Q: The target is an archaeal PRC-barrel domain-containing protein, possibly just one domain of it.

Target sequence: MVLELNVTERKDVITKDGKKIGTLIGANVDTKTWTVLTLVVEVFKEVIEDLKIKKSVLKAPKITLKTDIVSVVGDVVQLSVDIKELKDYI

Starting nanobody binder, numbered sequentially along the chain: QVQLVESGGGLVQAGGSLRLSCAASRSVLSRLVVGWYRQAPGKQRELVADIGTDGSTRYADSVKGRFTIARDNAKNTAYLQMNSLKPEDTAVYYCNAGLGGRLFLSLWGQGTQVTVSS

Modelled complex:
Amino acid sequence: MVLELNVTERKDVITKDGKKIGTLIGANVDTKTWTVLTLVVEVFKEVIEDLKIKKSVLKAPKITLKTDIVSVVGDVVQLSVDIKELKDYI
Amino acid sequence: QVQLVESGGGLVQAGGSLRLSCAASRSVLSRLVVGWYRQAPGKQRELVADIGTDGSTRYADSVKGRFTIARDNAKNTAYLQMNSLKPEDTAVYYCNAGLGGRLFLSLWGQGTQVTVSS
């Protein structure tokens, strides 16, 4: 089962090429292993338009990101991919 | 999606007791830290009590000796027993169930009103 949880404090999400795409708002956790599967990110409207993400996969201005592209979680969430590659990990 | 549902709130006279319940819609609470928070009008939300997966408890100074938090993992429920209630305990009480780590992930209930009349 997947459990969606929210973060206590939002963090900026930044691509490898230094683009701020939005803020971390939550995560999806596997309740069998209790590991984080994906991060839930509230993205800027212009990022949605630039990446041409279909509206049918969005209920709000948020995306889910696979955790394999997360390089560091600190004051910000640093991604290991450039913004142009981001949609391959949604 | 898992939901937390609070119950047991209401109107009570000062000196009285209430027992709040927090039930999860799935069997997940045994792996989460369960806490009760409250928010009075015009004030920030504050921690009242929490209970860890190992049963360890914490209480705000303002409620020590009067409130008791407990969990029943078999029933997927946590409780807040509130005794010797005072008008200053009047607030909306929220259940929170959290997973530790760098992200401090949690889930909130929608809240239950507690009103203590003098």

A: All structures and binding changes here are computed predictions, unconfirmed by measurement.

Q: In the model, do the binder mutations Leu103→Glu and Leu105→Ile tighten or loosen the complex?

A: They loosen it greatly, leaving no reliable binding position. Both sit in the binder's CDR3 loop. Leu105 originally rests against the target's Leu5, Val7, Gly26 and Ala27, while Leu103 skims a mostly hydrophobic area including Leu24, Leu39 and Val73. A charge may suit that area poorly, and isoleucine's branch near the backbone may fit badly, but the effects cannot be separated. The starting design stays.

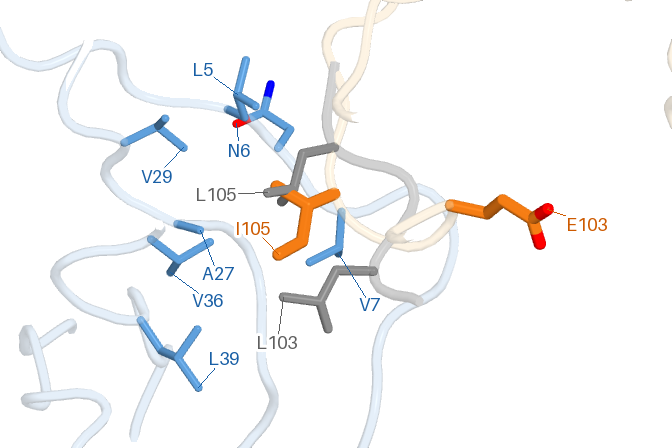
Leu105→Ile and Leu103→Glu near target Leu5, Val7, Ala27 and Leu39, with old side chains gray, new ones orange and target residues blue. Throughout, dashed lines are the polar contacts of just the one model drawn; only those that persist from model to model count as bonds in the text.

Q: Would the variant with Arg31→Asn and Phe104→Met hurt the binder's predicted grip?

A: No, it would improve it. In CDR1, Arg31 lies against the target's Trp34; asparagine keeps that contact and adds a hydrogen bond. In CDR3, Met104 retains the hydrogen bonds that phenylalanine's backbone makes with target Thr8. The added bond could explain the gain, though neither mutation is tested alone. Both carry forward in the best design so far.

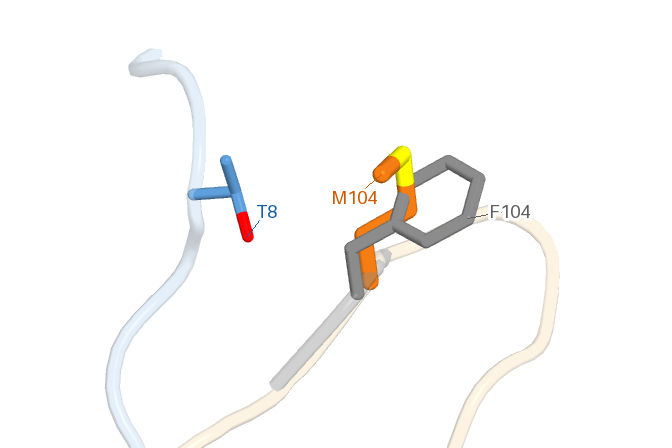
Phe104→Met beside target Thr8.

Q: Could Leu99→Phe with Leu105→Trp give a tighter modelled hold?

A: No, a far looser one. Phe99, in CDR3, meets the same target residues as leucine: Leu5, Val29 and Trp34. Trp105 keeps its predecessor's partners and reaches target Leu24, Val36 and Leu39, while binder Leu103 gains a backbone hydrogen bond to Thr8. These added contacts don't explain the loss; perhaps the rings are too bulky to settle comfortably.

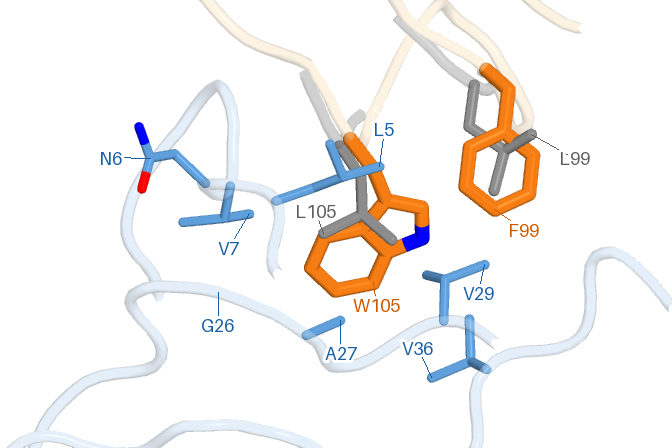
Leu105→Trp and Leu99→Phe near target Leu5, Val7, Ala27, Val29 and Val36.

Q: Tell me whether Leu32→Tyr with Ser106→Glu leaves predicted binding better or worse than in the best design so far.

A: Much worse, with no dependable placement on the target. Leu32, in CDR1, normally leans on target Trp34, and Ser106, in CDR3, forms a backbone-to-backbone hydrogen bond with target Asn6. Glutamate can in principle keep that bond, so tyrosine's bulk is a plausible, unproven cause.

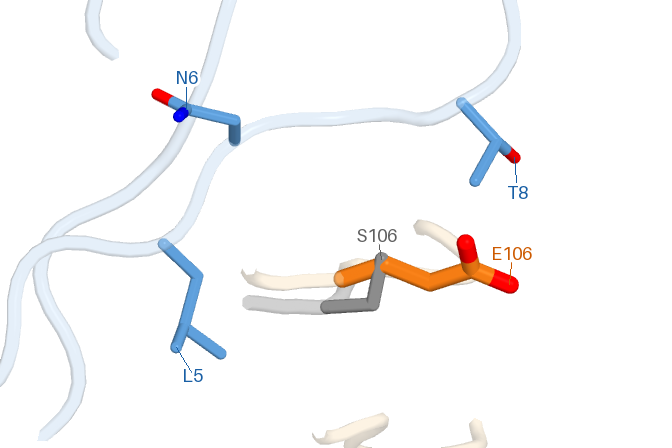
Ser106→Glu near target Leu5, Asn6 and Thr8.

Q: Up, down or flat: computed binding after Leu32→Asn and Leu105→Tyr?

A: Sharply down, and the model cannot place the binder with confidence. One leucine lies against target Trp34, the other against the patch around Leu5 and Val7. Both replacements bring polar groups to greasy surfaces, where shedding water may cost more than it returns.

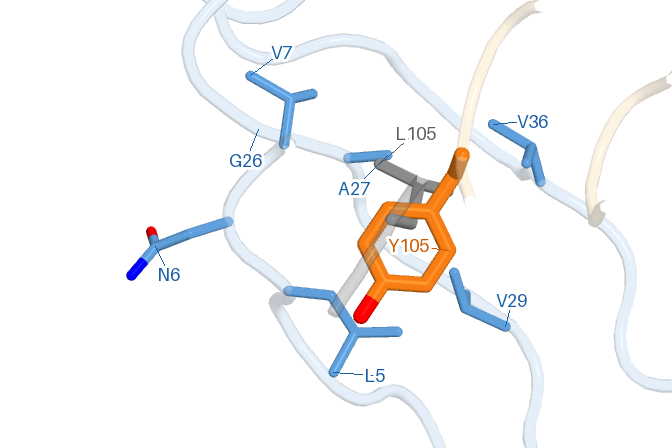
Leu105→Tyr near target Leu5, Val7, Gly26 and Ala27.

Q: Is predicted binding better after Leu105→Trp and Ser106→Arg, or not?

A: Not. It's far worse, and no trustworthy complex emerges. The mutations alter neighbours that supply hydrophobic contact and the backbone bond to target Asn6. Tryptophan at 105 now appears in two poor variants with different partners, suggesting that it is too large.

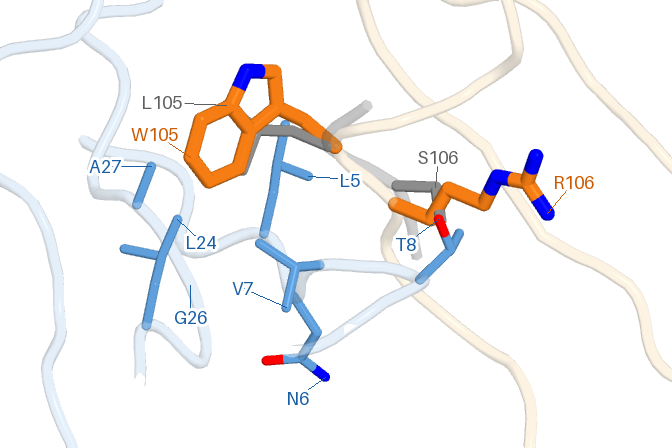
Leu105→Trp and Ser106→Arg near target Leu5, Asn6, Val7 and Thr8.

Q: Do Asn31→Lys and Leu105→Val tighten or loosen the modelled complex?

A: They loosen it considerably. Lys31 still touches target Trp34 but lacks asparagine's hydrogen bond. Val105 keeps leucine's partners and adds Asn6, while binder Leu103 picks up target Val36 and Leu39, and binder Leu107 picks up Leu5. The missing bond may matter, and the shorter valine may fill its space less well despite touching the same residues.

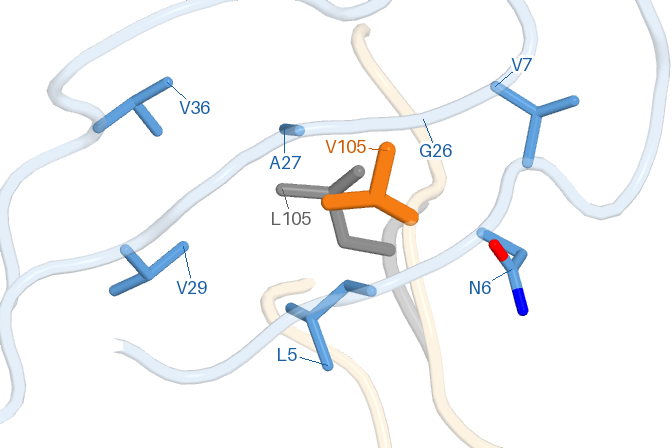
Leu105→Val near target Leu5, Asn6, Val7 and Ala27.

Q: Would the Leu105→Tyr and Ser106→Ile variant hurt the expected grip?

A: Yes, severely, leaving the binder's position unresolved. Tyrosine again puts a large, polar-tipped ring where leucine meets target Leu5 and Val7. Isoleucine usually suits an extended backbone like that needed to pair with target Asn6, so suspicion falls more on tyrosine, without proof.

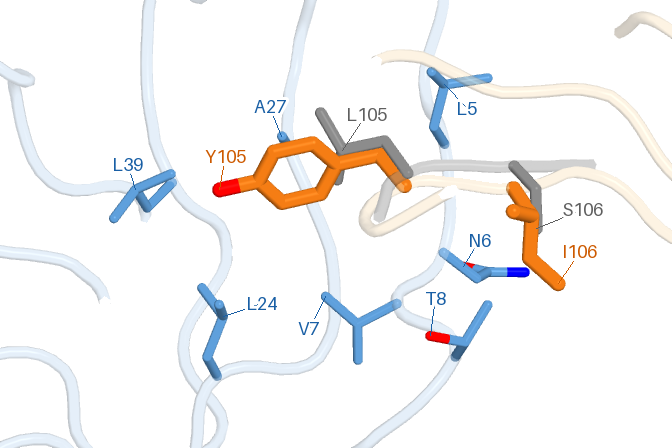
Leu105→Tyr and Ser106→Ile near target Leu5, Asn6, Val7 and Ala27.

Q: Could Val28→Pro with Leu99→Ile tighten the predicted hold?

A: No, the hold is much looser and the docking uncertain. Val28, in CDR1, only brushes target Met1 and Trp34, but proline restricts the backbone and could reshape the loop. Isoleucine moves the branch point of a side chain that nestles against target Leu5, Val29 and Trp34. Either could be responsible.

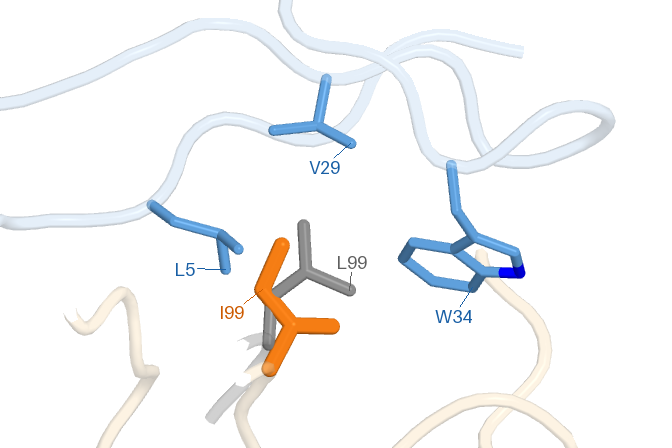
Leu99→Ile near target Leu5, Val29 and Trp34.

Q: Tell me whether Leu32→Tyr with Met104→Tyr leaves modelled binding better or worse.

A: Far worse, with no convincing bound arrangement. Position 104 bonds to target Thr8 through its backbone and accepts a ring in the starting design. Tyrosine at 32 features in a second large loss, which hints at crowding beside target Trp34, though Tyr104 may contribute.

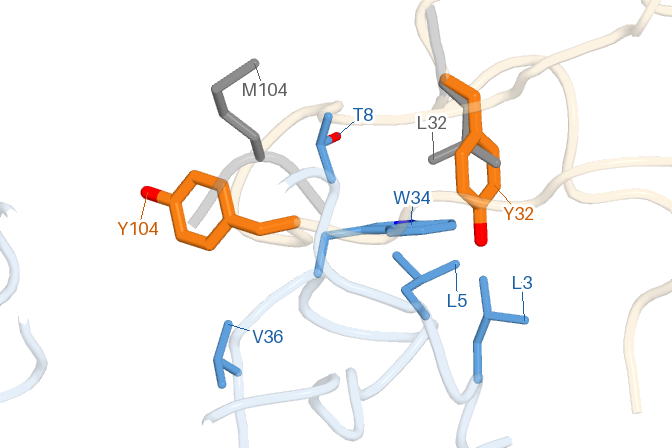
Met104→Tyr and Leu32→Tyr near target Leu3, Leu5, Thr8 and Trp34, with the variant laid onto the earlier design's pose.

Q: Up, down or flat: predicted binding after Leu103→Tyr and Ser106→Gly?

A: Down. Tyr103 keeps leucine's contact with target Val73 and extends to Val36 and Leu39. Gly106 preserves the backbone bond to Asn6, and binder Leu107 gains Leu5. However, the binder's framework residue Gln1 loses its hydrogen bond to the backbone of target Glu4, and Leu99 parts from Trp34. Glycine's flexibility or tyrosine's size may unsettle the surrounding fit.

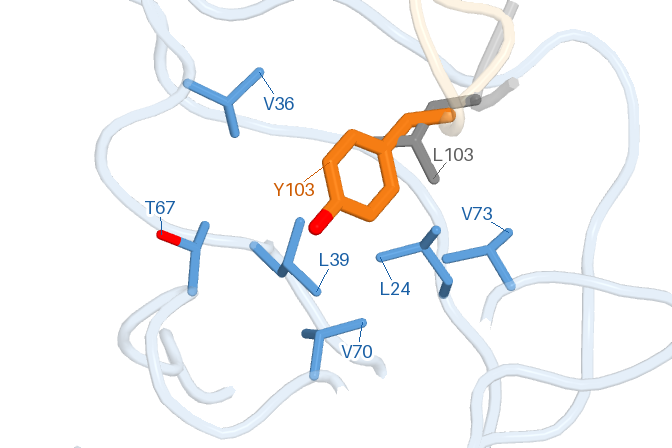
Leu103→Tyr near target Leu24, Val36, Leu39 and Val73.

Q: Is computed binding better after Leu32→Ala and Ser106→Ala, or not?

A: Not. It's much worse, and the model finds no credible way to seat the binder. Alanine could still pair its backbone with target Asn6, but at 32 it removes most of the side chain that meets Trp34. Lost hydrophobic contact seems the likelier explanation.

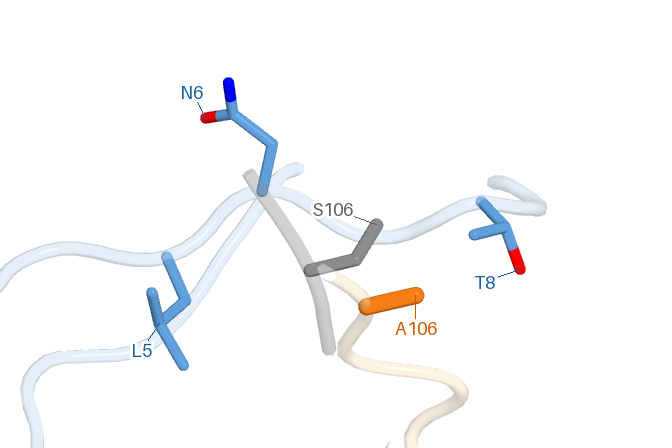
Ser106→Ala near target Leu5, Asn6 and Thr8.

Q: In the model, do Asn31→Asp and Ser106→Arg tighten or loosen the complex?

A: They loosen it. Asp31 keeps both the contact and the hydrogen bond with target Trp34, and Arg106 keeps the backbone bond to Asn6. Binder Leu103 gains target Lys11 and Leu24, but Gln1 loses its bond to Glu4. With the mutated positions' contacts unchanged, the cause is unclear; either new charge might be unwelcome.

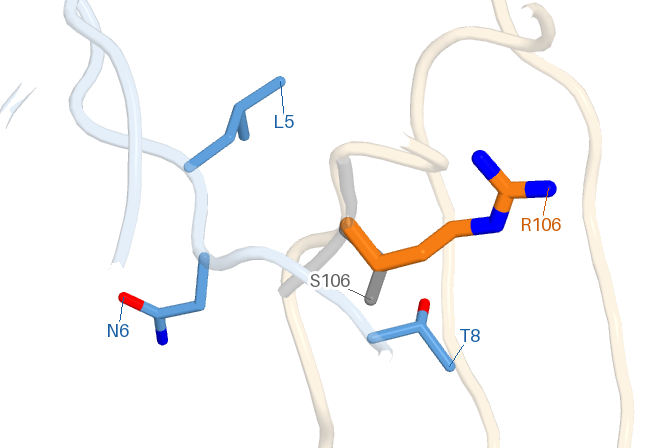
Ser106→Arg near target Leu5, Asn6 and Thr8.

Q: Would the Leu32→Met and Ser106→Glu variant hurt the predicted grip?

A: No, it would strengthen it. Met32 keeps target Trp34 and also reaches Leu3 and Leu5, plausibly because it is long, flexible and still hydrophobic. Glu106 preserves the backbone bond to Asn6 and adds contact with Thr8, while binder Leu103 gains target Leu24. Credit cannot be divided, but glutamate's presence here points to tyrosine as the problem in their earlier pairing. Both mutations join Asn31 and Met104 in the best design so far.

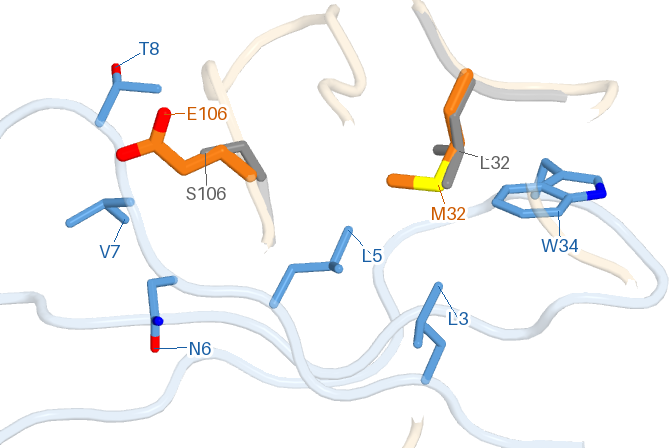
Ser106→Glu and Leu32→Met near target Leu3, Leu5, Asn6, Thr8 and Trp34.

Q: Could Leu105→Phe with Leu107→Gln give a tighter computed hold?

A: No, a much looser one. Phe105 touches target Leu3 and Leu5, giving up leucine's Val7 and Ala27. Gln107, in CDR3, has no consistent contact where leucine grazes Leu5. The binder also loses Gln1's bond to Glu4 and Leu103's contact with Leu24. The ring apparently cannot sit where leucine does, though glutamine may share the blame.

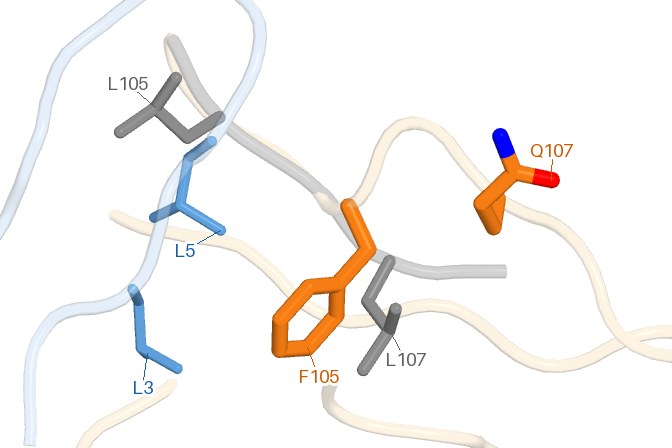
Leu105→Phe and Leu107→Gln near target Leu3 and Leu5, with the old binder laid onto the new pose.

Q: Tell me whether Met104→Tyr with Leu105→Val leaves predicted binding better or worse.

A: Far worse, and the binder shifts. Tyr104 loses methionine's contact and backbone bonds with target Thr8, merely brushing Val73. Val105 keeps Ala27 but trades Leu5 and Val7 for Val36. Binder Gln1, Arg26 and Met32 lose their links to Glu4, Met1 and Leu5, respectively. New contacts, including a hydrogen bond from binder Arg102 to target Val70's backbone, apparently cannot compensate.

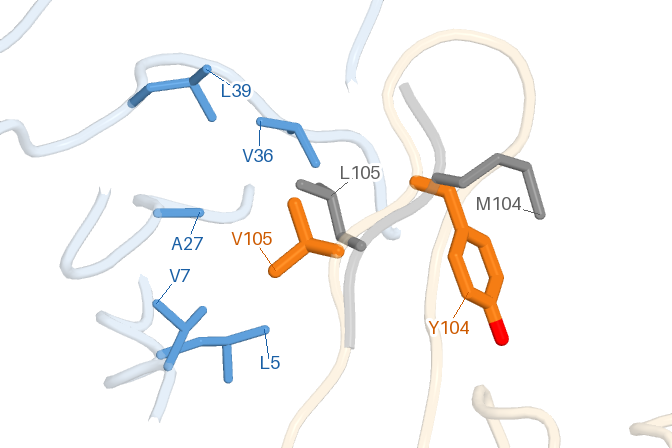
Leu105→Val and Met104→Tyr near target Leu5, Val7, Ala27 and Val36, with the old binder laid onto the new pose.

Q: Up, down or flat: modelled binding after Leu99→Ile and Leu105→Met?

A: Down. Ile99 retains target Leu5 and Trp34 but loses Val29. Met105 retains Leu5 and Val7 and swaps Ala27 for Val29, while binder Leu107 settles against Leu5. Both replacements are hydrophobic and close to leucine in size, so shape seems to matter too.

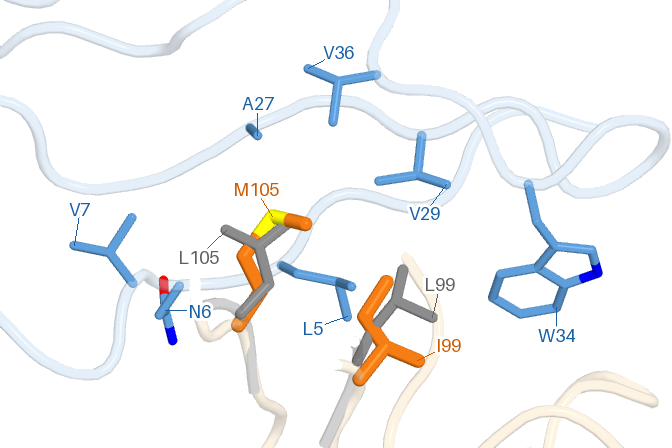
Leu105→Met and Leu99→Ile near target Leu5, Val7, Ala27, Val29 and Trp34.

Q: Is predicted binding better after Val28→Ala and Arg102→Asp, or not?

A: Not. It's worse. In the best design so far, Val28 lies against target Leu3 and Trp34; alanine only skims Trp34. Arg102, in CDR3, lightly touches target Val70 and Val73, and aspartate just grazes Val73. The binder's Gln1 and Asn31 also lose their hydrogen bonds to Glu4 and Trp34. Shrinking residue 28 may remove support for CDR1, although the charge reversal could contribute.

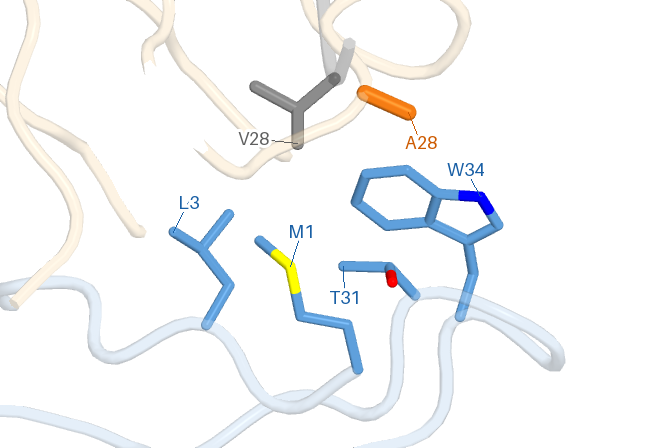
Val28→Ala near target Met1, Leu3, Thr31 and Trp34.

Q: Which design is best overall?

A: The one carrying Arg31→Asn, Leu32→Met, Phe104→Met and Ser106→Glu. It is predicted to bind far better than the starting design, with a confidently modelled interface.

Final sequence: QVQLVESGGGLVQAGGSLRLSCAASRSVLSNMVVGWYRQAPGKQRELVADIGTDGSTRYADSVKGRFTIARDNAKNTAYLQMNSLKPEDTAVYYCNAGLGGRLMLELWGQGTQVTVSS

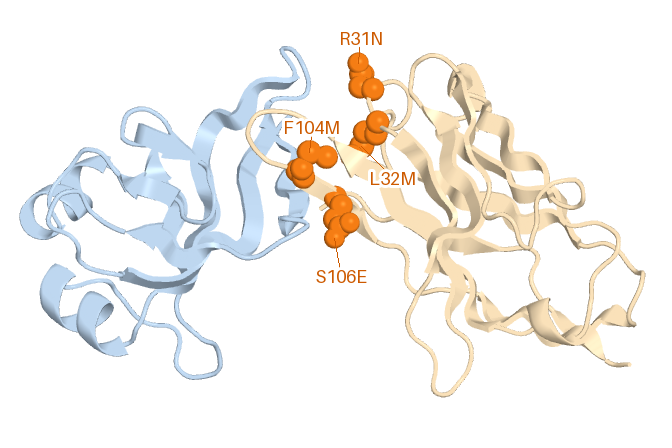
The whole final complex, with the target pale blue, the binder pale orange and side chains that differ from the start as orange spheres.

Q: What does this target want from a binder?

A: The predictions favor backbone pairing along the target's N-terminal strand, supported by well-fitted hydrophobic side chains. Binder residues 104 and 106 hydrogen-bond through their backbones to Thr8 and Asn6, with methionine and glutamate as the favored side chains. Binder Gln1 bonds to Glu4, a link missing from several weaker variants.

Leucine is favored at 105, against target Leu5, Val7 and Ala27; every variant replacing it is predicted to bind worse. It is also favored at 99, against Leu5, Val29 and Trp34, and at 103, against Leu24 and Val73. Around target Trp34, the preferred binder residues are valine at 28, a neutral hydrogen-bonding asparagine at 31, and a flexible methionine at 32 that also reaches Leu3 and Leu5.

The predictions argue against rings or branching near the backbone at 99 and 105, tyrosine at 104, and aromatic, polar or tiny residues at 32. Because mutations come in pairs, these preferences remain inferences, and touching more of the target does not by itself improve predicted binding.